# Mutating a minibinder against a TerB family protein

Our target is a TerB family tellurite resistance protein from Cyanophyceae, or possibly one domain of it. The site is mostly helical, with a loop and a short stretch of strand, and we approach it with an 88-residue minibinder.

Here is the target: MVAQASKDTQELTAFVDKLISARNISRLQYQQLSAVVLADGNVDENERLQINRLFDAIREGIVRVSD

And here is the starting binder: SKEKKKLLLLDLLAVGKKMVKKGGGTQDNGIKDYVEWSKKFAKDVSPEAEKTLNEMYDFVEKGKNLSKKERVKRLVDFIDRVEKILNQ

Predicted starting complex, target first:
């Protein structure tokens, strides 16, 4: 049996993990992520979870948004 | 800090306004997620901004019968109101 995750979900998870590990996201990346979410409109449950992780980390100061 | 959260919220609002205008106000699930994330920043910054974002969320459901042009106008008006509150 092969568990198969979508390419977009795996890419987003790795991206969020990287930013949380680095404790930093650029302002450009923050703006681009926000725009992708609004443009897509079809964020699935796994993608929503990862985006929520990142926004929570930013809100709480764990991940800094740098210029 | 509260000032940093305010700046981050303002950035999110500017992106949202641009995307709503571009997309014609048609991506209801994305707009709901965007409003929920905006409320996370507003919660400790401005009760007035949070209240306005709550009204925006309610409008996404209740305004589905309006034209795309009118929905875009209303959504932009909500965002403009929050920006004004934050820039007082």
């Amino acid at each position: 049996m092969v568990a198969q995750a979508s390419k977009d979900t795996q890419e987003l998870t790795a991206f969020v993990d990287k930013l949380i590990s680095a404790r930093n996201i650029s302002r450009l990346q923050y703006q681009q992520l926000s725009a992708v979410v609004l443009a897509d409109g079809n964020v699935d449950e796994n993608e929503r979870l990862q985006i929520n992780r990142l926004f929570d980390a930013i809100r709480e100061g764990i991940v800094r948004v740098s210029d | 800090s509260k000032e940093k959260k305010k700046l981050l919220l303002l950035d999110l609002l500017a992106v949202g306004k641009k995307m709503v205008k571009k997309g014609g106000g048609t991506q209801d699930n994305g707009i709901k997620d965007y409003v929920e994330w905006s409320k996370k920043f507003a919660k400790d910054v401005s009760p007035e901004a949070e209240k306005t974002l709550n009204e925006m969320y309610d409008f996404v459901e209740k305004g589905k019968n309006l034209s795309k042009k009118e929905r875009v106008k209303r959504l932009v008006d909500f965002i403009d109101r929050v920006e004004k509150i934050l820039n007082q």

Every structure and outcome here is computed, with nothing measured in a lab. Each trial puts one mutation into the current lead, the best design so far.

## D33Y

What D33Y does, basically, is leave predicted binding as it was. On binder helix 2, D33 forms a salt bridge with target R48. Tyrosine instead rests against target V43 and R48, so packing may compensate for the lost charge pair. We keep aspartate.

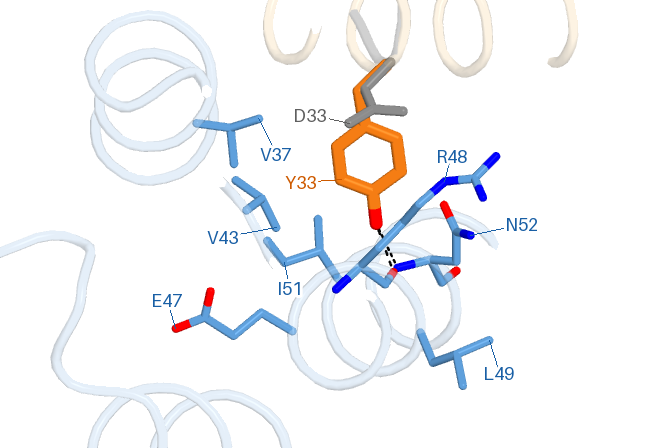
D33Y near target V43 and R48, with the old side chain gray, the new one orange and target residues blue. Only one of the repeated predictions is pictured each time, with dashes for its possible hydrogen bonds; the text follows the consensus of the predictions, so the two can differ.

## Y34D

The Y34D variant is predicted to be a worse binder than the current lead. Y34, on binder helix 2, leans on target L38, and with aspartate the complex has no reliable arrangement. A short, charged group probably suits that leucine poorly.

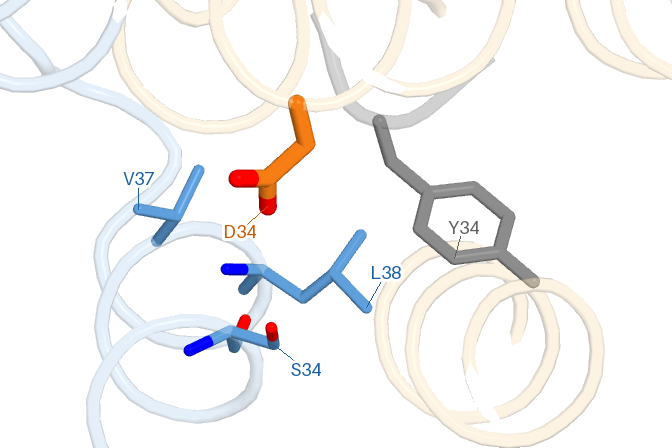
Y34D beside target S34, V37 and L38.

## D33T

It seems from the prediction that D33T binds about as strongly as the current lead. Threonine trades the salt bridge for contact with target V37 and R48, again suggesting that the charge pair is replaceable. The lead stands.

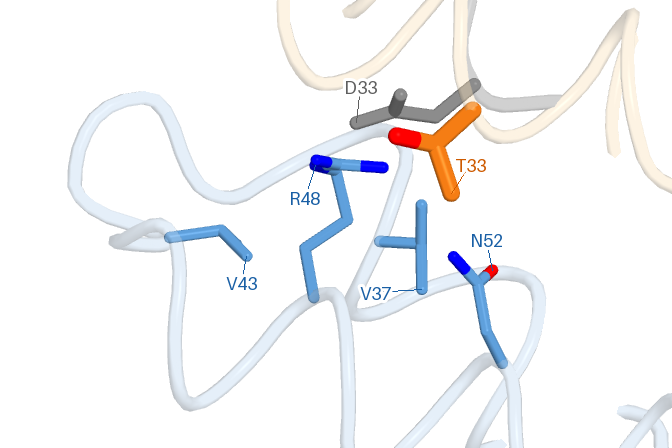
D33T with target V37, V43 and R48.

## W37A

For W37A, the computed consequence for complex formation is a loss. This helix 2 tryptophan lies against target V37, I51 and F55 and hydrogen-bonds to N52. Alanine leaves the binder's placement uncertain, presumably because a methyl group cannot cover that hydrophobic patch.

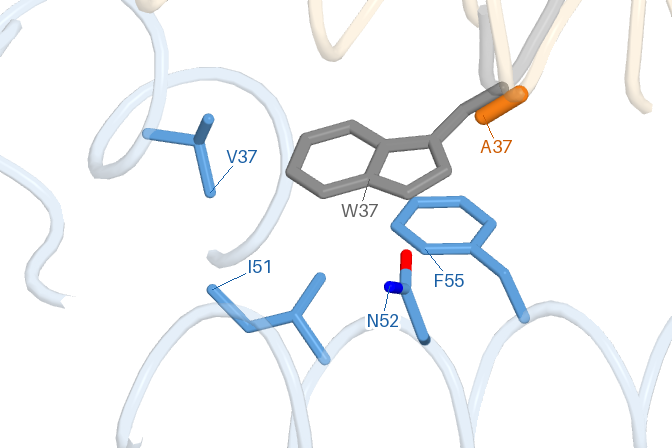
W37A facing target V37, I51, N52 and F55.

## W37L

What W37L does is reduce predicted binding. Leucine is hydrophobic, but it lacks the broad ring and the hydrogen-bond donor for target N52. No dependable complex emerges, so greasiness alone appears insufficient.

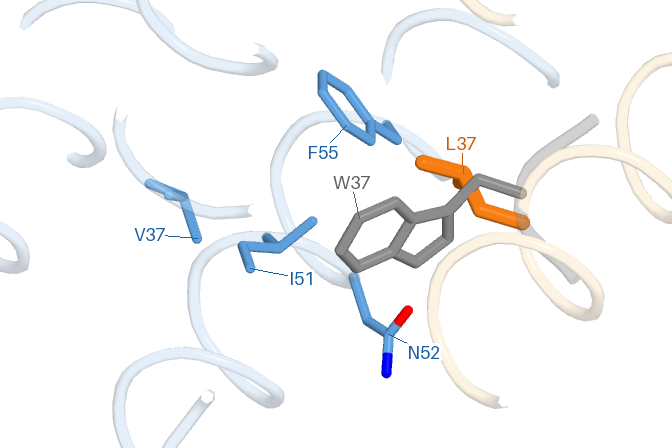
W37L near target I51, N52 and F55.

## W37V

Against this target, W37V is modelled as a worse binder than the current lead. The docking is again unresolved, and valine is probably too short to span target V37, I51 and F55. Tryptophan stays.

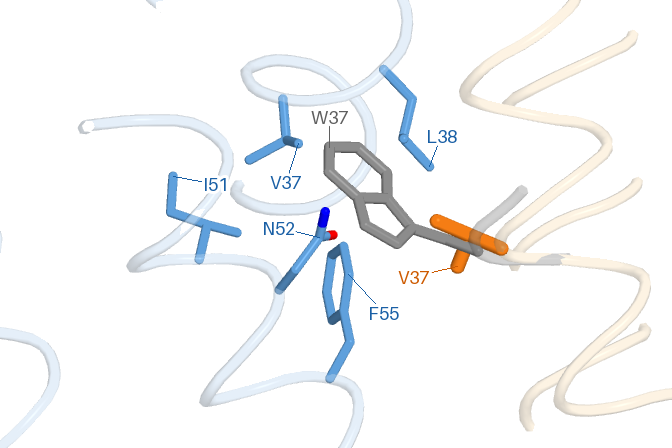
W37V among target V37, L38, I51 and F55.

## L9A

It seems that L9A binds far more strongly than the current lead in the prediction, so we carry it forward. On binder helix 1, leucine has no consistent target contact, and alanine only grazes target Y30.

But look along the helix. Binder D11 gains packing and a hydrogen bond with target Q31, binder V15 shifts from target Q31 to L38, and binder M19 leaves target A35. Perhaps the smaller side chain lets the helix settle better.

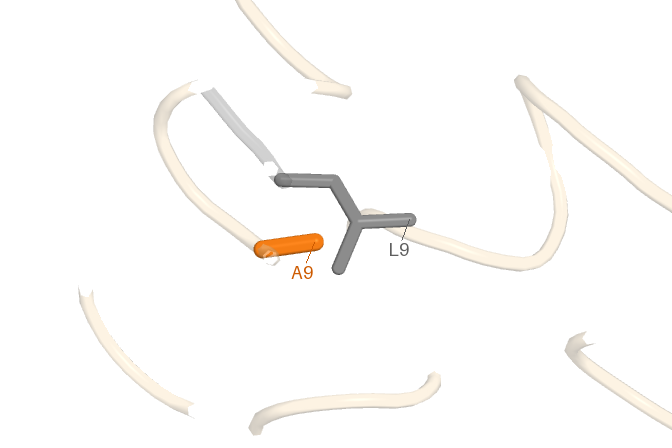
L9A, with no target residue close enough to draw.

## D11N

D11N brings a large predicted loss in complex formation. On binder helix 1, D11 makes a salt bridge to target R27, touches Y30 and hydrogen-bonds to Q31. Asparagine is similar in size but neutral, and it gives no trustworthy placement, which points to the charge as important.

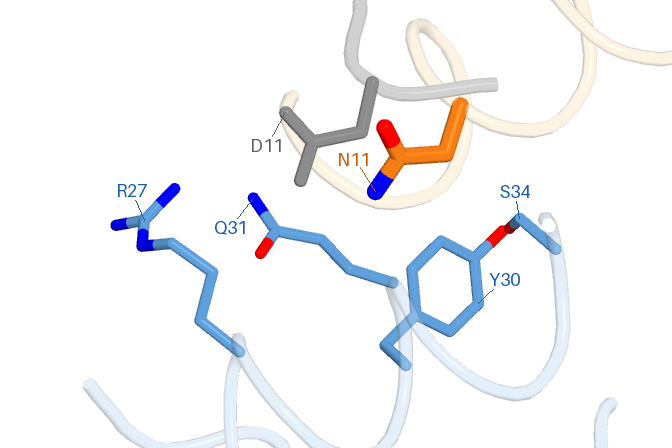
D11N beside target R27, Y30 and Q31.

## L12I

Basically, L12I reduces modelled binding. This helix 1 leucine touches target F55. Isoleucine keeps that contact and adds target Y30, while binder M19 loses target G41. Branching nearer the backbone may nudge the helix, though the contacts give no clear answer.

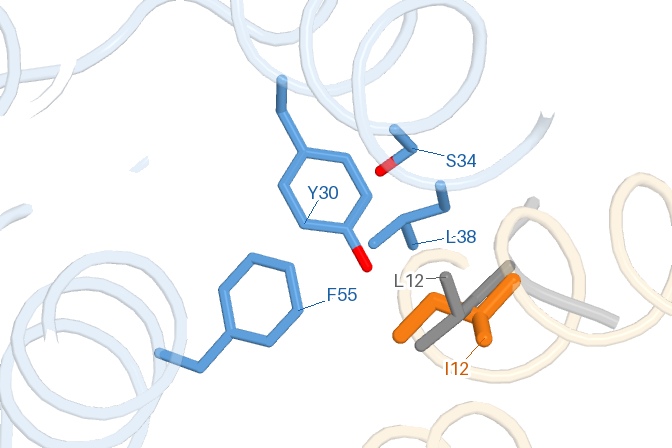
L12I with target Y30 and F55.

## Y34M

The Y34M variant is predicted to be a far better binder than the current lead, and it takes over. Both side chains sit against target L38, and binder K4 now also packs against target V65. Recall that aspartate fared worse here than tyrosine. A flexible, nonpolar chain may fit the leucine best, although the contacts hardly explain so large a gain.

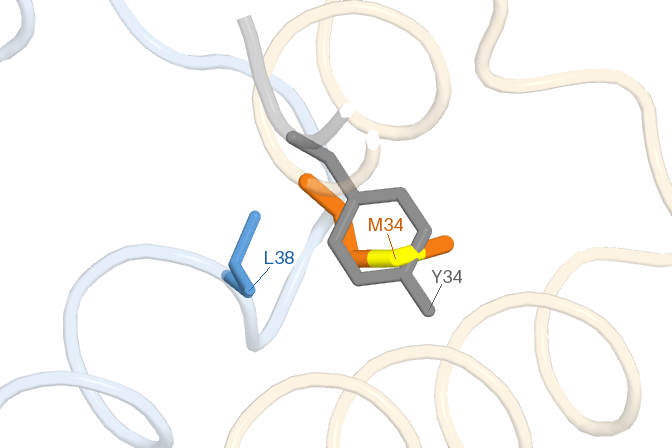
Y34M next to target L38.

## L7F

By computation, L7F seems to bind far less strongly than the current lead. This helix 1 leucine rests on target R27, which phenylalanine only brushes. Binder K4 loses its packing with target V65 and its salt bridge to D67, and binder Q27 loses a hydrogen bond to the backbone of target D40. The rigid ring may displace the binder.

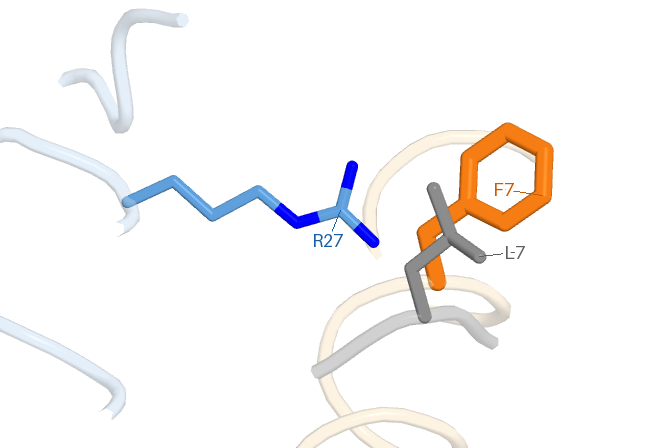
L7F next to target R27.

## A9L

For A9L, the predicted consequence is a large loss. Restoring leucine removes the light touch on target Y30. Binder L12 also comes away from target Y30 and F55, and binder Q27 from target D40. This supports the idea that bulk here hurts indirectly, and we keep alanine.

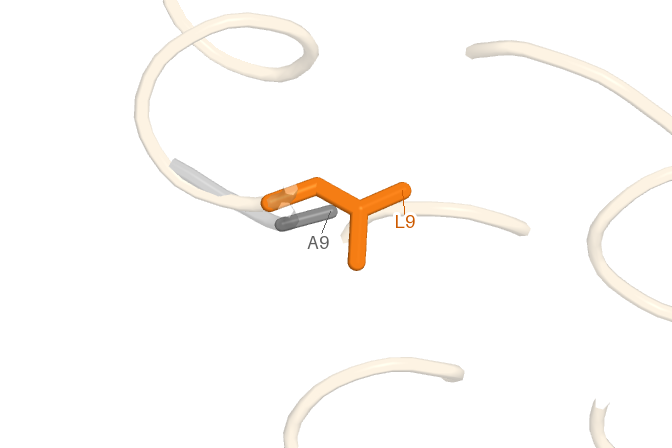
A9L, with no target residue within drawing range.

## W37L alongside A9 and M34

What W37L does in this background is sharply reduce predicted binding. Tryptophan now reaches target V37, L38, V43, I51 and F55 and hydrogen-bonds to N52, whereas leucine retains only F55. Binder K4 and Q27 lose contacts too, suggesting that the ring steadies the wider interface.

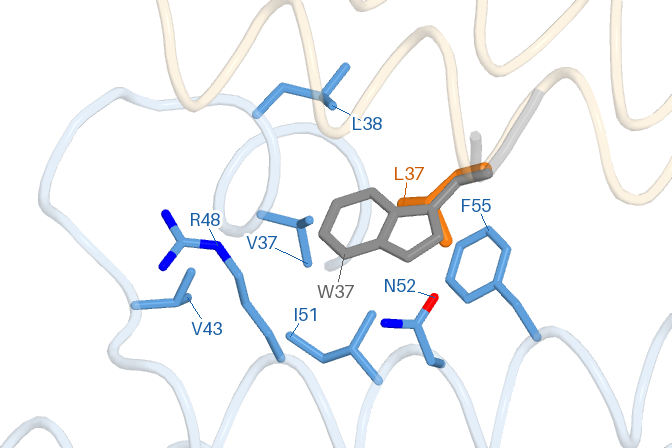
W37L among target V37, L38, V43, I51 and F55.

## K4I

Against this target, K4I is computed to be a better binder than the current lead, and we adopt it. On helix 1, lysine packs against target V65, hydrogen-bonds to its backbone and pairs with target D67. Isoleucine keeps only the packing, and binder L12 loses target Y30 and F55.

So lost contacts need not mean a worse design. Perhaps a compact hydrophobic group suits that valine better than a mobile, charged one.

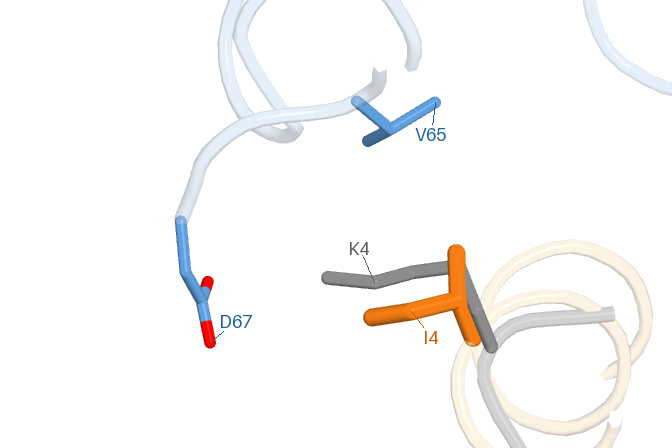
K4I beside target V65 and D67.

## G23L

It seems that G23L binds far less strongly than the current lead when modelled. This helix 1 glycine has no lasting target contact, and the leucine variant cannot be placed with confidence. The contacts don't explain it, but the backbone may need glycine's flexibility or small size.

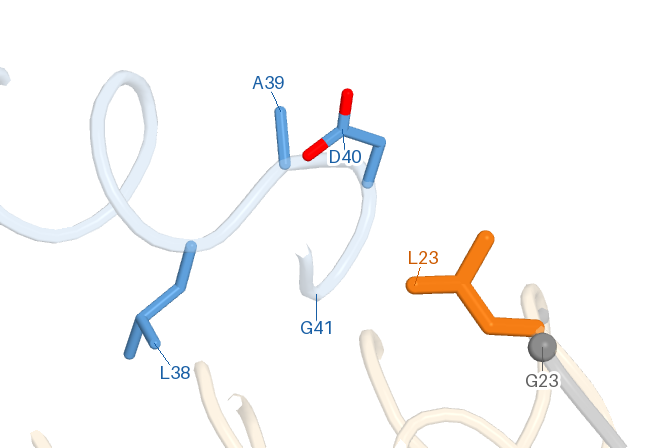
G23L near target L38, A39, D40 and G41.

## W37L alongside I4, A9 and M34

Here W37L means a large predicted loss in complex formation. Leucine holds target I51 and F55 but gives up V37, L38, V43 and the hydrogen bond to N52. Binder K40 picks up target F55, yet binder I4 leaves target V65, and binder M19 and Q27 leave target G41. Leucine again looks too small.

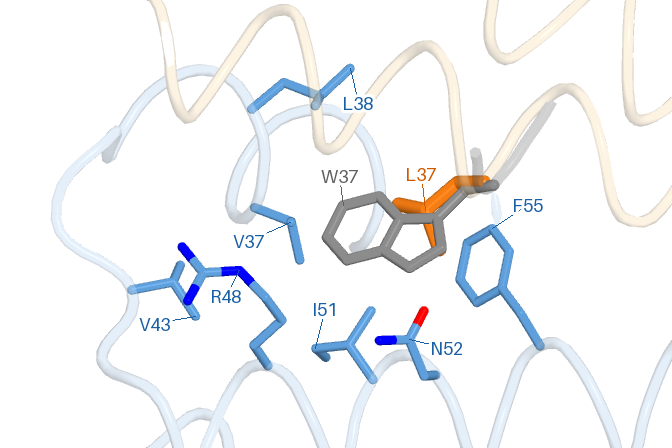
W37L facing target V37, V43, I51, N52 and F55.

## L8W

What L8W does is greatly reduce expected binding. Like leucine at this helix 1 position, tryptophan contacts target Y30 and V65, with a backbone hydrogen bond to Y30, and it adds target I58. Meanwhile, binder K40 trades a hydrogen bond with target R59 for one with N52, and binder K43 leaves R59. The extra bulk may push helix 2 out of position.

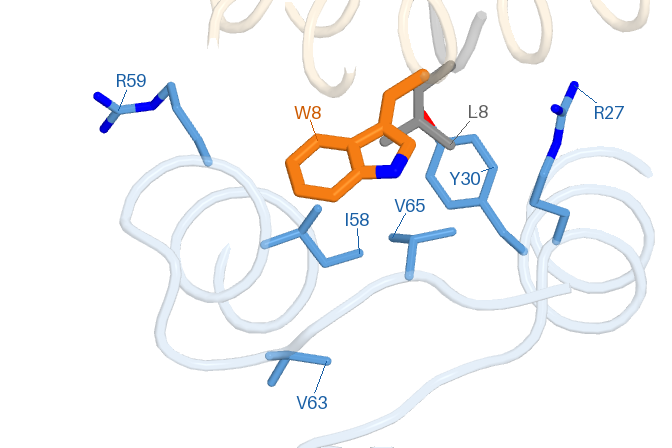
L8W with target Y30, I58, R59 and V65.

## K43H

The K43H variant is predicted to be about as good a binder as the current lead. This helix 2 lysine lies against target R59, bringing like charges together. Histidine scarcely reaches that arginine, and binder F41 loses contact with it. Less repulsion may offset less packing, and we keep lysine.

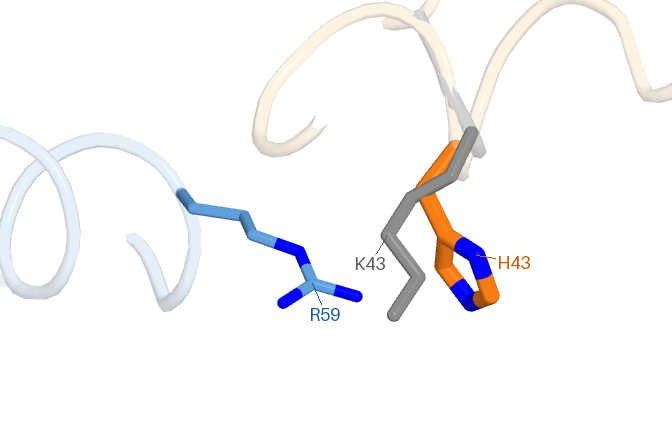
K43H next to target R59.

## The resulting design: K4I, L9A and Y34M

The best design overall carries K4I, L9A and Y34M, and it is predicted to bind far better than the start, with a confidently modelled interface.

Here is its sequence: SKEIKKLLALDLLAVGKKMVKKGGGTQDNGIKDMVEWSKKFAKDVSPEAEKTLNEMYDFVEKGKNLSKKERVKRLVDFIDRVEKILNQ

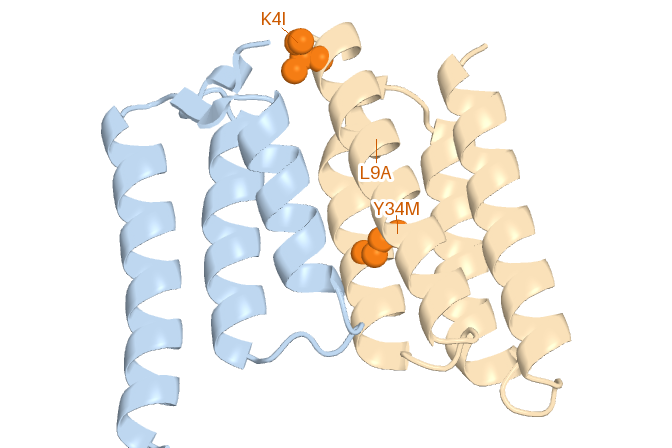
The whole final complex, with the target pale blue, the binder pale orange and the side chains changed by K4I, L9A and Y34M as orange spheres.

So what does this target want? On binder helix 2, the predictions favor tryptophan at 37, covering the hydrophobic patch around target V37, I51 and F55 and hydrogen-bonding to N52. They also favor a flexible, nonpolar methionine at 34 against target L38. Binder F41 adds packing, while binder K40 and D44 pair with target D56 and R59 respectively, though these positions are untested. Binder positions 33 and 43 tolerate the substitutions tried.

On binder helix 1, the predictions favor a negative charge at 11 facing target R27, isoleucine at 4 against target V65, leucines at 7, 8 and 12, and a small alanine at 9. They argue against shrinking binder W37, neutralizing D11, putting aspartate at 34 or isoleucine at 12, and adding bulk at 7, 8, 9 or 23.